Scientist: The target is the Nudix hydrolase domain of the NAD-capped RNA hydrolase NudC from Stutzerimonas stutzeri: PRLSPSMIVLVTRGDELLLARSPRFAPGVYSTLAGYVEPGESVEQCVAREVREEVGVDIHPPQYIASQGWPFPHSLMLGFHAEYAGGEIVPQPEEIEDARWFHIDNLPALPARQSIARYLIELY

The starting nanobody, numbered sequentially, is: EVQLVESGGGVVQPGGSLRLSCAASGFRFSNFAMYWYRQAAGIERELIARIYNEDLIYYVDSVKGRFTISRDNSENTMYLQMNSLRAEDTGLYYCAKNLSALWYPEPEFIWGQGTLVTVSS

Modelled complex:
């Protein structure tokens, strides 16, 4: 099926990265934040909204980095970096098991299957 | 536990007005976009209005100019003011909150029980 456009974002604070995990992830695995673009918003607005909904923090305007076309099932994921602008992490309790800042020298296990997520982290 | 409770539905004549309310609890209401959907008999639920904040409000074309969505974050309540009602506005109106996270392949919502709006002469 055709999917809506989506975004994926690495939120940064100096040498720290905001990463999160779902209860469905293998133990110890964290990833970047992502979400679907909804009617009436730009992708940049979607990035800010999703970050606030999922982990409760505010960001400065995001910087587009790259996109990934996926022909199965026909999706386009747009990738961003965004600087932390304020707020304390408040994970959405039903979807996010844990969210925290990780220092770039001490990163957790990352998902191998999420190539654009890995790319955003490595580029930073 | 997340709860969404709609109220304010009823029977009105065409051209009339109703104000719907959605009382929310169990989450940080101000952090989330909130949605009104409606469902006519035999049809899938359809989005009619969405509000994140004052600058990010969306209406489907069929209600634009007649319906106004708003929220009061201090009262954890979302509203839908419906004016100039038409027969085709008849249906069950649902308040909703998006549950989906970045790793979920399909959007999921938490729904209220719905409030019935009937527009008939």
């Amino acid at each position: 099926p055709r999917l809506s456009p989506s975004m994926i974002v690495l939120v940064t604070r100096g040498d720290e990265l905001l990463l999160a995990r779902s209860p469905r992830f293998a133990p110890g695995v964290y990833s970047t934040l992502a979400g679907y673009v909804e009617p009436g918003e730009s992708v940049e607005q979607c990035v800010a909204r999703e970050v606030r909904e999922e982990v409760g923090v505010d960001i400065h305007p995001p910087q587009y980095i790259a996109s990934q076309g996926w022909p199965f099932p026909h999706s386009l994921m747009l990738g961003f970096h965004a600087e932390y602008a304020g707020g304390e992490i408040v994970p959405q309790p039903e979807e996010i098991e844990d969210a925290r800042w990780f220092h770039i020298d001490n990163l957790p296990a990352l998902p191998a299957r999420q190539s654009i997520a890995r790319y955003l982290i490595e580029l930073y | 536990e997340v709860q969404l409770v709609e109220s304010g539905g009823g029977v009105v004549q065409p051209g009339g007005s109703l104000r719907l309310s959605c009382a929310a609890s169990g989450f940080r209401f101000s952090n989330f976009a909130m949605y009104w959907y409606r469902q006519a008999a035999g049809i899938e639920r359809e989005l009619i209005a969405r509000i994140y904040n004052e600058d990010l409000i969306y209406y489907v074309d069929s209600v634009k100019g007649r319906f106004t969505i708003s929220r009061d974050n201090s009262e954890n309540t979302m509203y839908l003011q419906m004016n100039s009602l038409r027969a085709e506005d008849t249906g069950l109106y649902y308040c909703a909150k998006n549950l989906s996270a970045l790793w979920y392949p399909e959007p999921e919502f938490i729904w209220g029980q719905g409030t019935l709006v009937t527009v008939s002469s």

All structures and binding effects here are computed rather than measured.

What does the binder substitution N98->R do in the first round?

Colleague: It is predicted to bind more tightly and becomes the running best. This CDR3 residue trades a hydrogen bond to target E38 for salt bridges with E38 and E50. Matching that acidic patch probably outweighs repulsion from target R49 and the loop's lost contacts with target R24 and Y36.

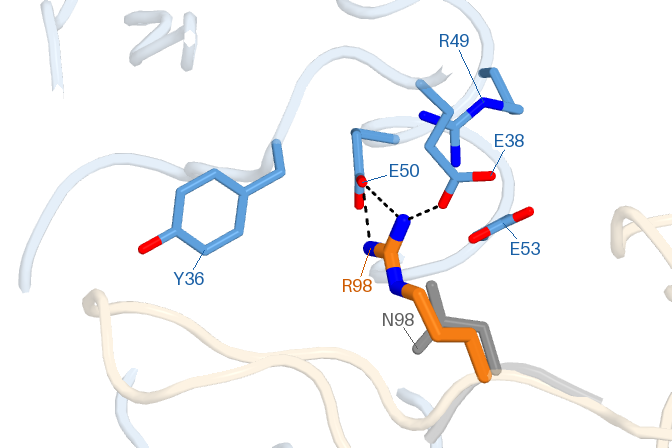
N98->R near target Y36, E38, R49, E50 and E53, with the old side chain gray, the new orange and target residues blue. Here and below, any dashes link polar atoms that lie close in one sampled model; only those that persist from model to model count as bonds in the text.

Scientist: And P105->F, further along CDR3?

Colleague: It scores level with the running best, so proline stays. Proline grazes target Y36, whereas phenylalanine rests against target R24. Binder Y104 gains target W70 while binder L99 loses target E95, perhaps an even trade.

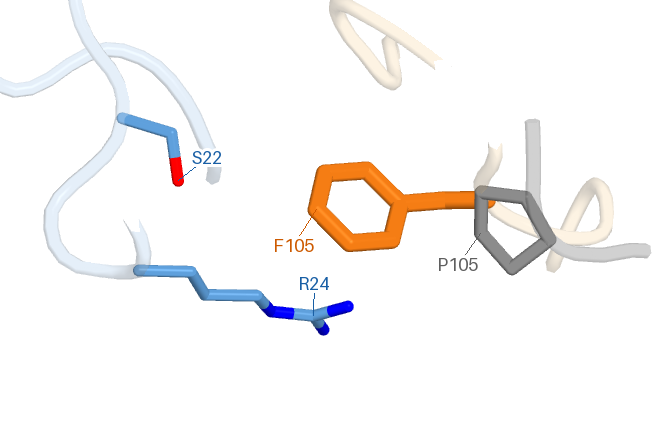
P105->F with target S22 and R24.

Scientist: What about N31->F in CDR1?

Colleague: That is predicted to stabilize the complex, and it is kept. The hydrogen bond to target R52 goes, but the ring still lies against R52 and also reaches target G56. Broader packing may repay the loss.

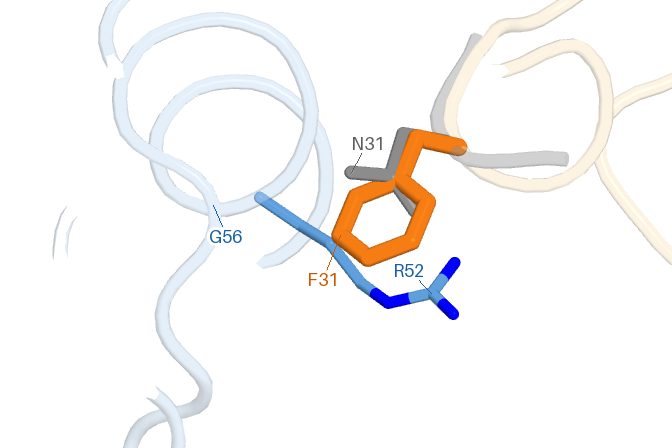
N31->F with target R52 and G56.

Scientist: Next door, F32->N?

Colleague: It is expected to be a weaker binder. Phenylalanine covers target E53 and Q92, while asparagine only hydrogen-bonds to Q92. A new salt bridge from binder K97 to target E95 apparently cannot replace the ring's packing, and F32 stays.

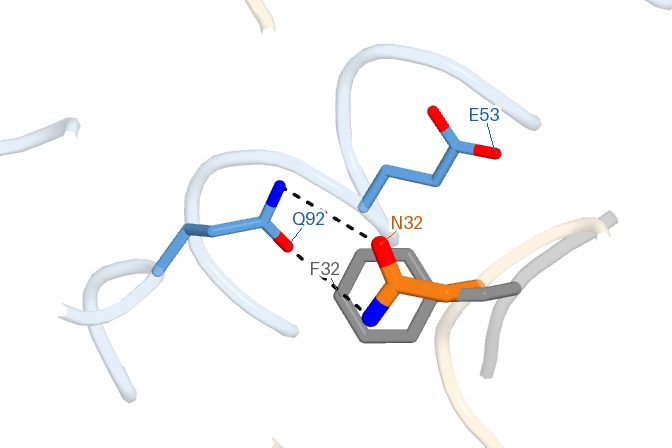
F32->N with target E53 and Q92.

Scientist: How does R28->L fare, also in CDR1?

Colleague: It scores below the running best and is dropped. Both side chains lean on target V90, so the contacts don't explain the difference.

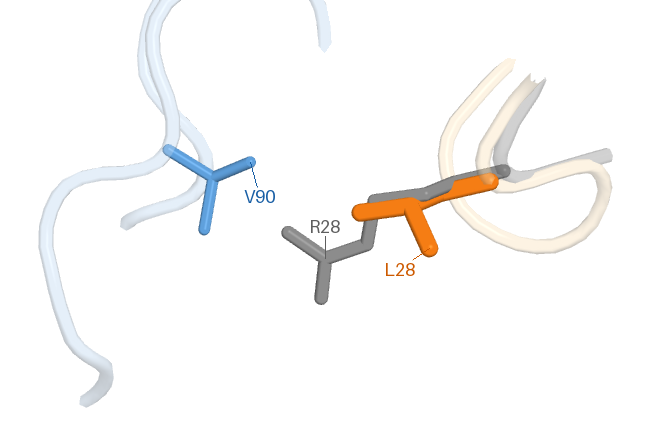
R28->L with target V90.

Scientist: Back in CDR3, what about W103->S?

Colleague: This is expected to be a stronger binder and carries forward. Tryptophan lies against target A20, R21, S22 and F25 and hydrogen-bonds to the T32 backbone. Serine instead makes backbone-mediated hydrogen bonds with target R24 and E95. Binder A101 and P107 gain target Y36, and binder K97 pairs with target E95, although binder R98 loses target E50 and binder L102 loses target L33. Removing bulk may let the loop settle differently.

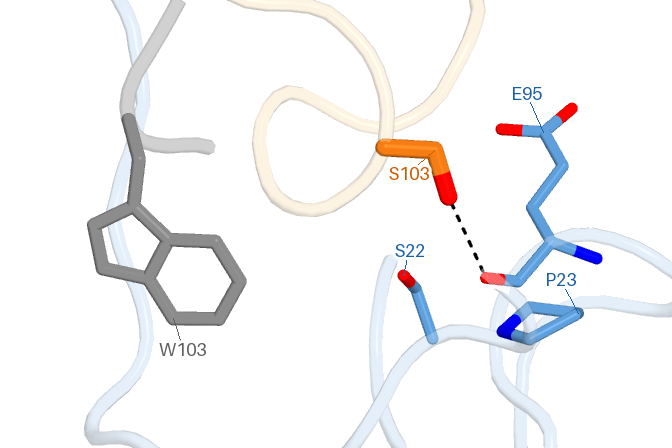
W103->S with target S22, P23 and E95, the old binder overlaid on the new pose.

Scientist: What happens with R98->V/P107->Y?

Colleague: The pair is predicted to bind far more weakly and is discarded. In the running best, R98 forms a salt bridge with target E38 and P107 sits against target Y36. The variant cannot be placed reliably, so its contacts are unknown. Losing the charge is a plausible cause, but either substitution could be responsible.

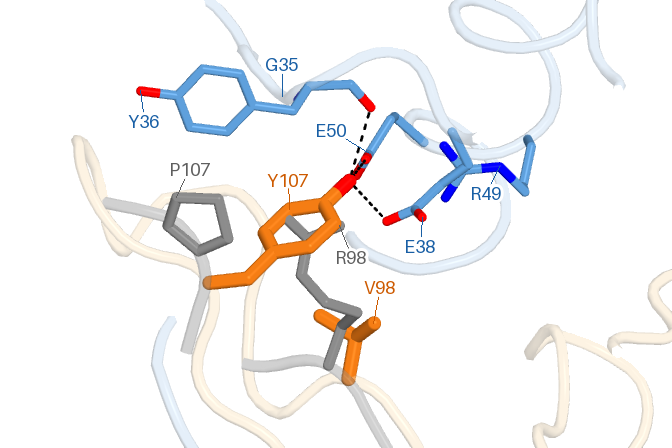
R98->V/P107->Y with target G35, Y36, E38, R49 and E50.

Scientist: And F31->T/A101->Q?

Colleague: Predicted binding is essentially unchanged, and neither is kept. Threonine only brushes target R52 and E53, giving up the ring's packing. Glutamine replaces alanine's contact on target Y36 with packing against G35 and backbone-mediated hydrogen bonds to Y36 and E54. A gain in CDR3 might offset a loss in CDR1.

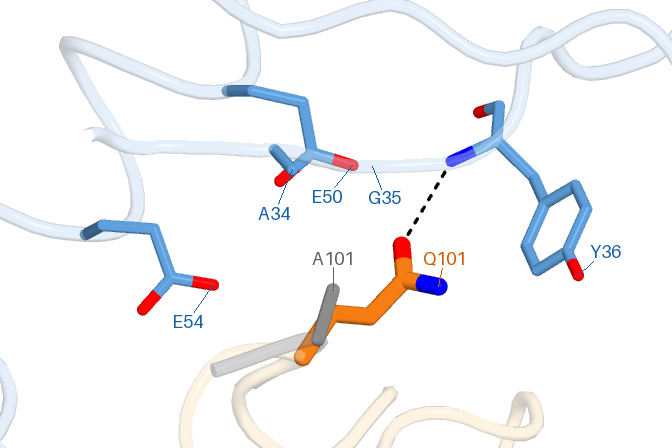
A101->Q with target A34, G35, Y36, E50 and E54.

Scientist: What does S103->A do?

Colleague: It scores about the same, so serine stays. Alanine retains the hydrogen bond from its backbone to target R24 and touches target E95 instead of hydrogen-bonding to it. This suggests that small size matters more here than the hydroxyl.

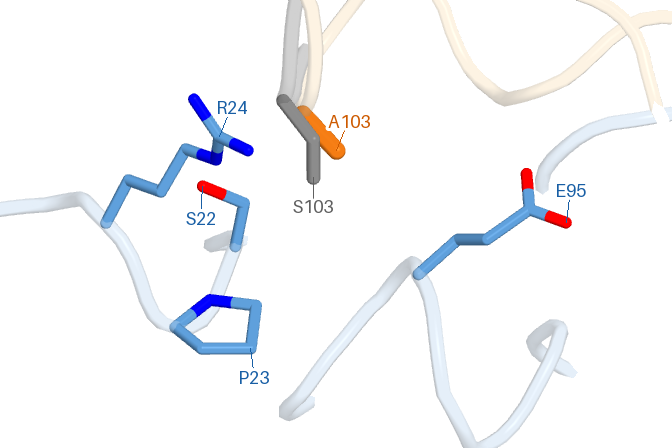
S103->A with target S22, P23, R24 and E95.

Scientist: How about G26->K in CDR1?

Colleague: No real change in binding is predicted, and glycine remains. Neither residue makes lasting contact with the target, so the added charge seems to have no partner.

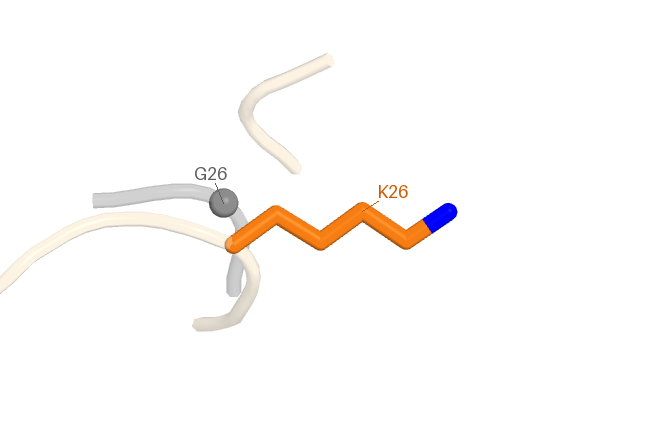
G26->K, with no target residue close enough to draw.

Scientist: And L56->D/Y104->D, spanning CDR2 and CDR3?

Colleague: Together they are predicted to destabilize the complex and are dropped. Leucine lies against target E41 and Q45, while aspartate puts a negative charge beside E41. Binder position 104 gives up target R24 and only skims Y36, and binder K97 and L99 lose target E95. Charge repulsion and lost packing may both contribute.

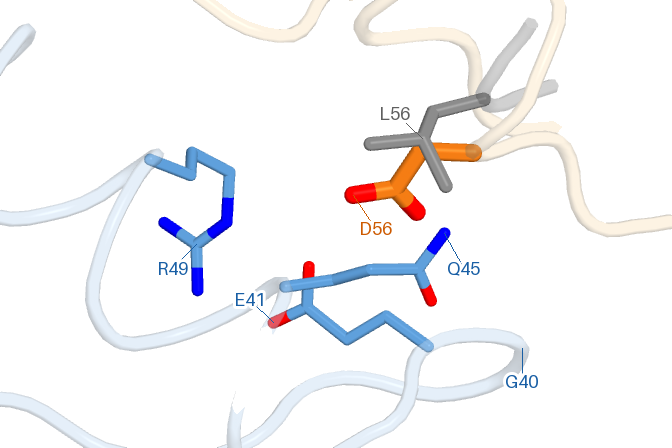
L56->D with target G40, E41, Q45 and R49.

Scientist: What about S30->L/E106->D?

Colleague: That scores far below the running best, which stands. Binder position 30 loses its backbone hydrogen bond to target R52, and the shorter acid at 106 loses a faint contact with target Y36. Binder K97 also lets go of target Q92 and E95. These losses may add up, but their shares cannot be separated.

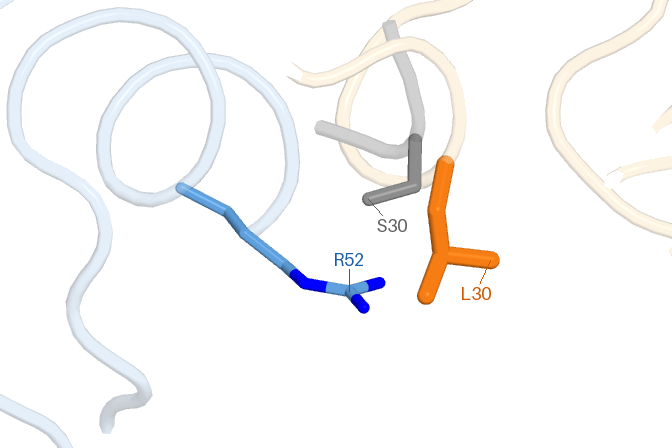
S30->L with target R52.

Scientist: In CDR2, how does R50->H do?

Colleague: It is expected to bind about as well, and arginine stays. Histidine gives up packing against target E38 and a salt bridge with E41, but hydrogen-bonds to the target's P39 backbone. It also removes a like charge beside target R49, which may balance the loss.

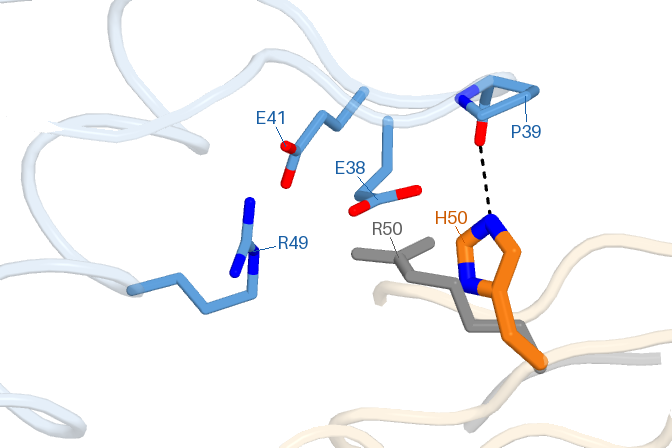
R50->H with target E38, P39, E41 and R49.

Scientist: And R28->M/S100->T?

Colleague: This is expected to be a much weaker binder, so neither carries forward. Methionine loses arginine's contact with target V90. Threonine still hydrogen-bonds to target E95, but merely touches target E54, where serine makes a hydrogen bond. Binder A101 loses its packing against target Y36, and binder S103 its bond to target R24. The extra methyl might disturb the loop, though the change at 28 could matter as much.

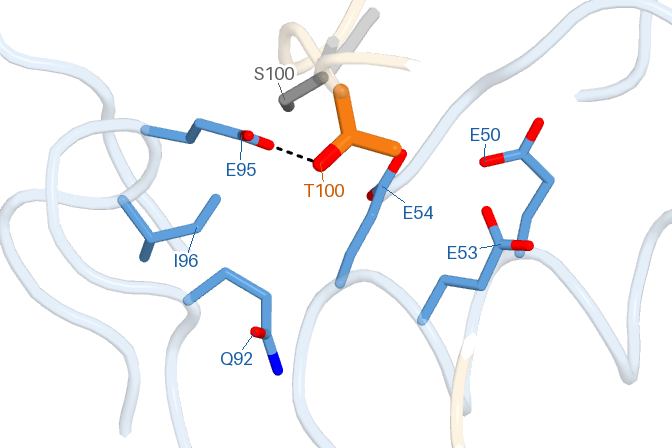
S100->T with target E50, E53, E54, Q92, E95 and I96.

Scientist: What does E106->P do?

Colleague: It scores on a par with the running best and is not adopted. Both residues only graze target Y36, suggesting that this position's negative charge contributes little.

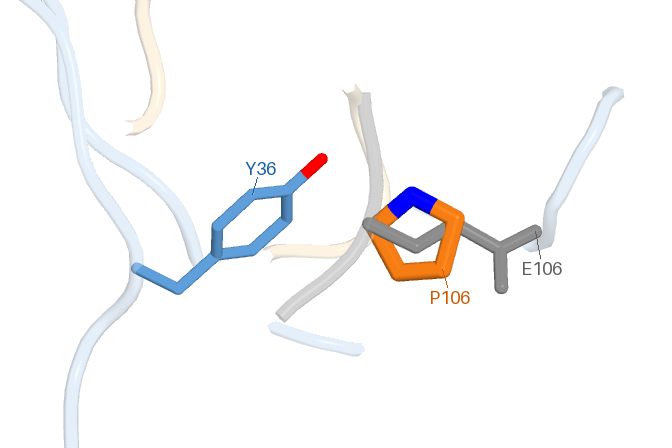
E106->P with target Y36.

Scientist: How about F32->Y?

Colleague: It is predicted to bind far more weakly, so phenylalanine stays. Tyrosine still covers target E53 and Q92 and adds a hydrogen bond to the E53 backbone, while binder K97 loses its bond to Q92. Burying a hydroxyl can be costly, but the contacts don't account for so large a drop.

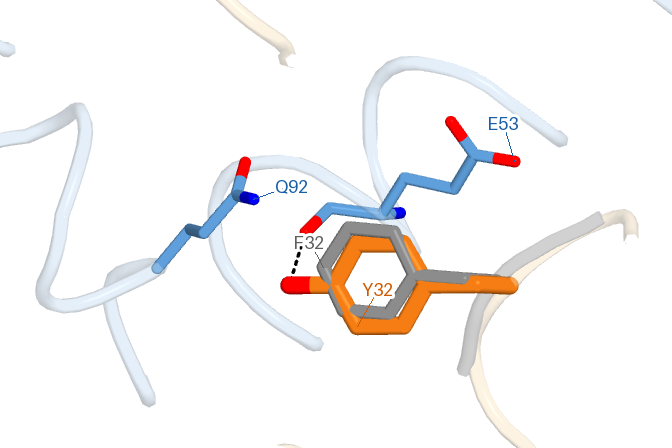
F32->Y with target E53 and Q92.

Scientist: And L56->N/Y104->R?

Colleague: The pair scores above the running best and replaces it. Neutral asparagine swaps leucine's packing for a hydrogen bond to target E41. Where tyrosine rests against target R24, arginine forms a salt bridge with target E95 and a backbone hydrogen bond to Y36, despite R24's nearby positive charge. Binder R50 and K97 lose their salt bridges to target E41 and E95, respectively. These residues seem to suit the acidic surface better than the aspartates tried earlier, but neither can take the credit alone.

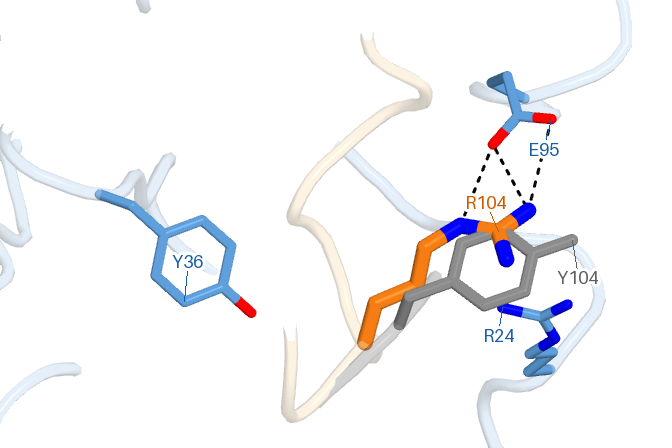
Y104->R with target R24, Y36 and E95.

Scientist: Which design is best overall?

Colleague: The one carrying N31->F/L56->N/N98->R/W103->S/Y104->R. It is predicted to bind far more tightly than the start, and its interface is modelled with confidence.

Its sequence is: EVQLVESGGGVVQPGGSLRLSCAASGFRFSFFAMYWYRQAAGIERELIARIYNEDNIYYVDSVKGRFTISRDNSENTMYLQMNSLRAEDTGLYYCAKRLSALSRPEPEFIWGQGTLVTVSS

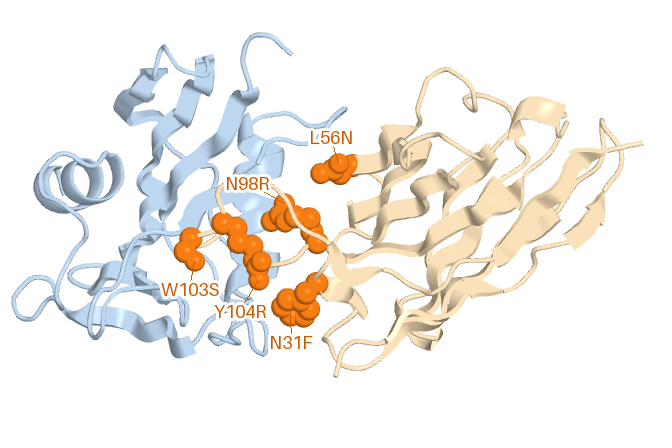
The whole final complex, target pale blue and binder pale orange, with side chains that differ from the start as orange spheres.

Scientist: So what does this target want from a binder?

Colleague: The predictions favor positive charge in CDR3 facing the target's glutamates, especially binder R98, which finally pairs with target E38, E50, E53 and E54. They also favor a small residue at binder 103, serine or alanine, with neighboring L102 ending up against target A20, R21, S22, F25 and I96. Binder N56 and R104 are favored as a pair, facing target E41 and E95.

In CDR1, they favor phenylalanine at 31 against target R52 and G56, phenylalanine at 32 against target E53 and Q92, and arginine at 28 beside target V90. Binder positions 26, 50, 105 and 106 tolerate the single substitutions tried.

The predictions argue against asparagine or tyrosine at 32, leucine at 28, and aspartates at 56 and 104 together. They strongly disfavor R98->V/P107->Y, S30->L/E106->D and R28->M/S100->T, each judged only as a pair.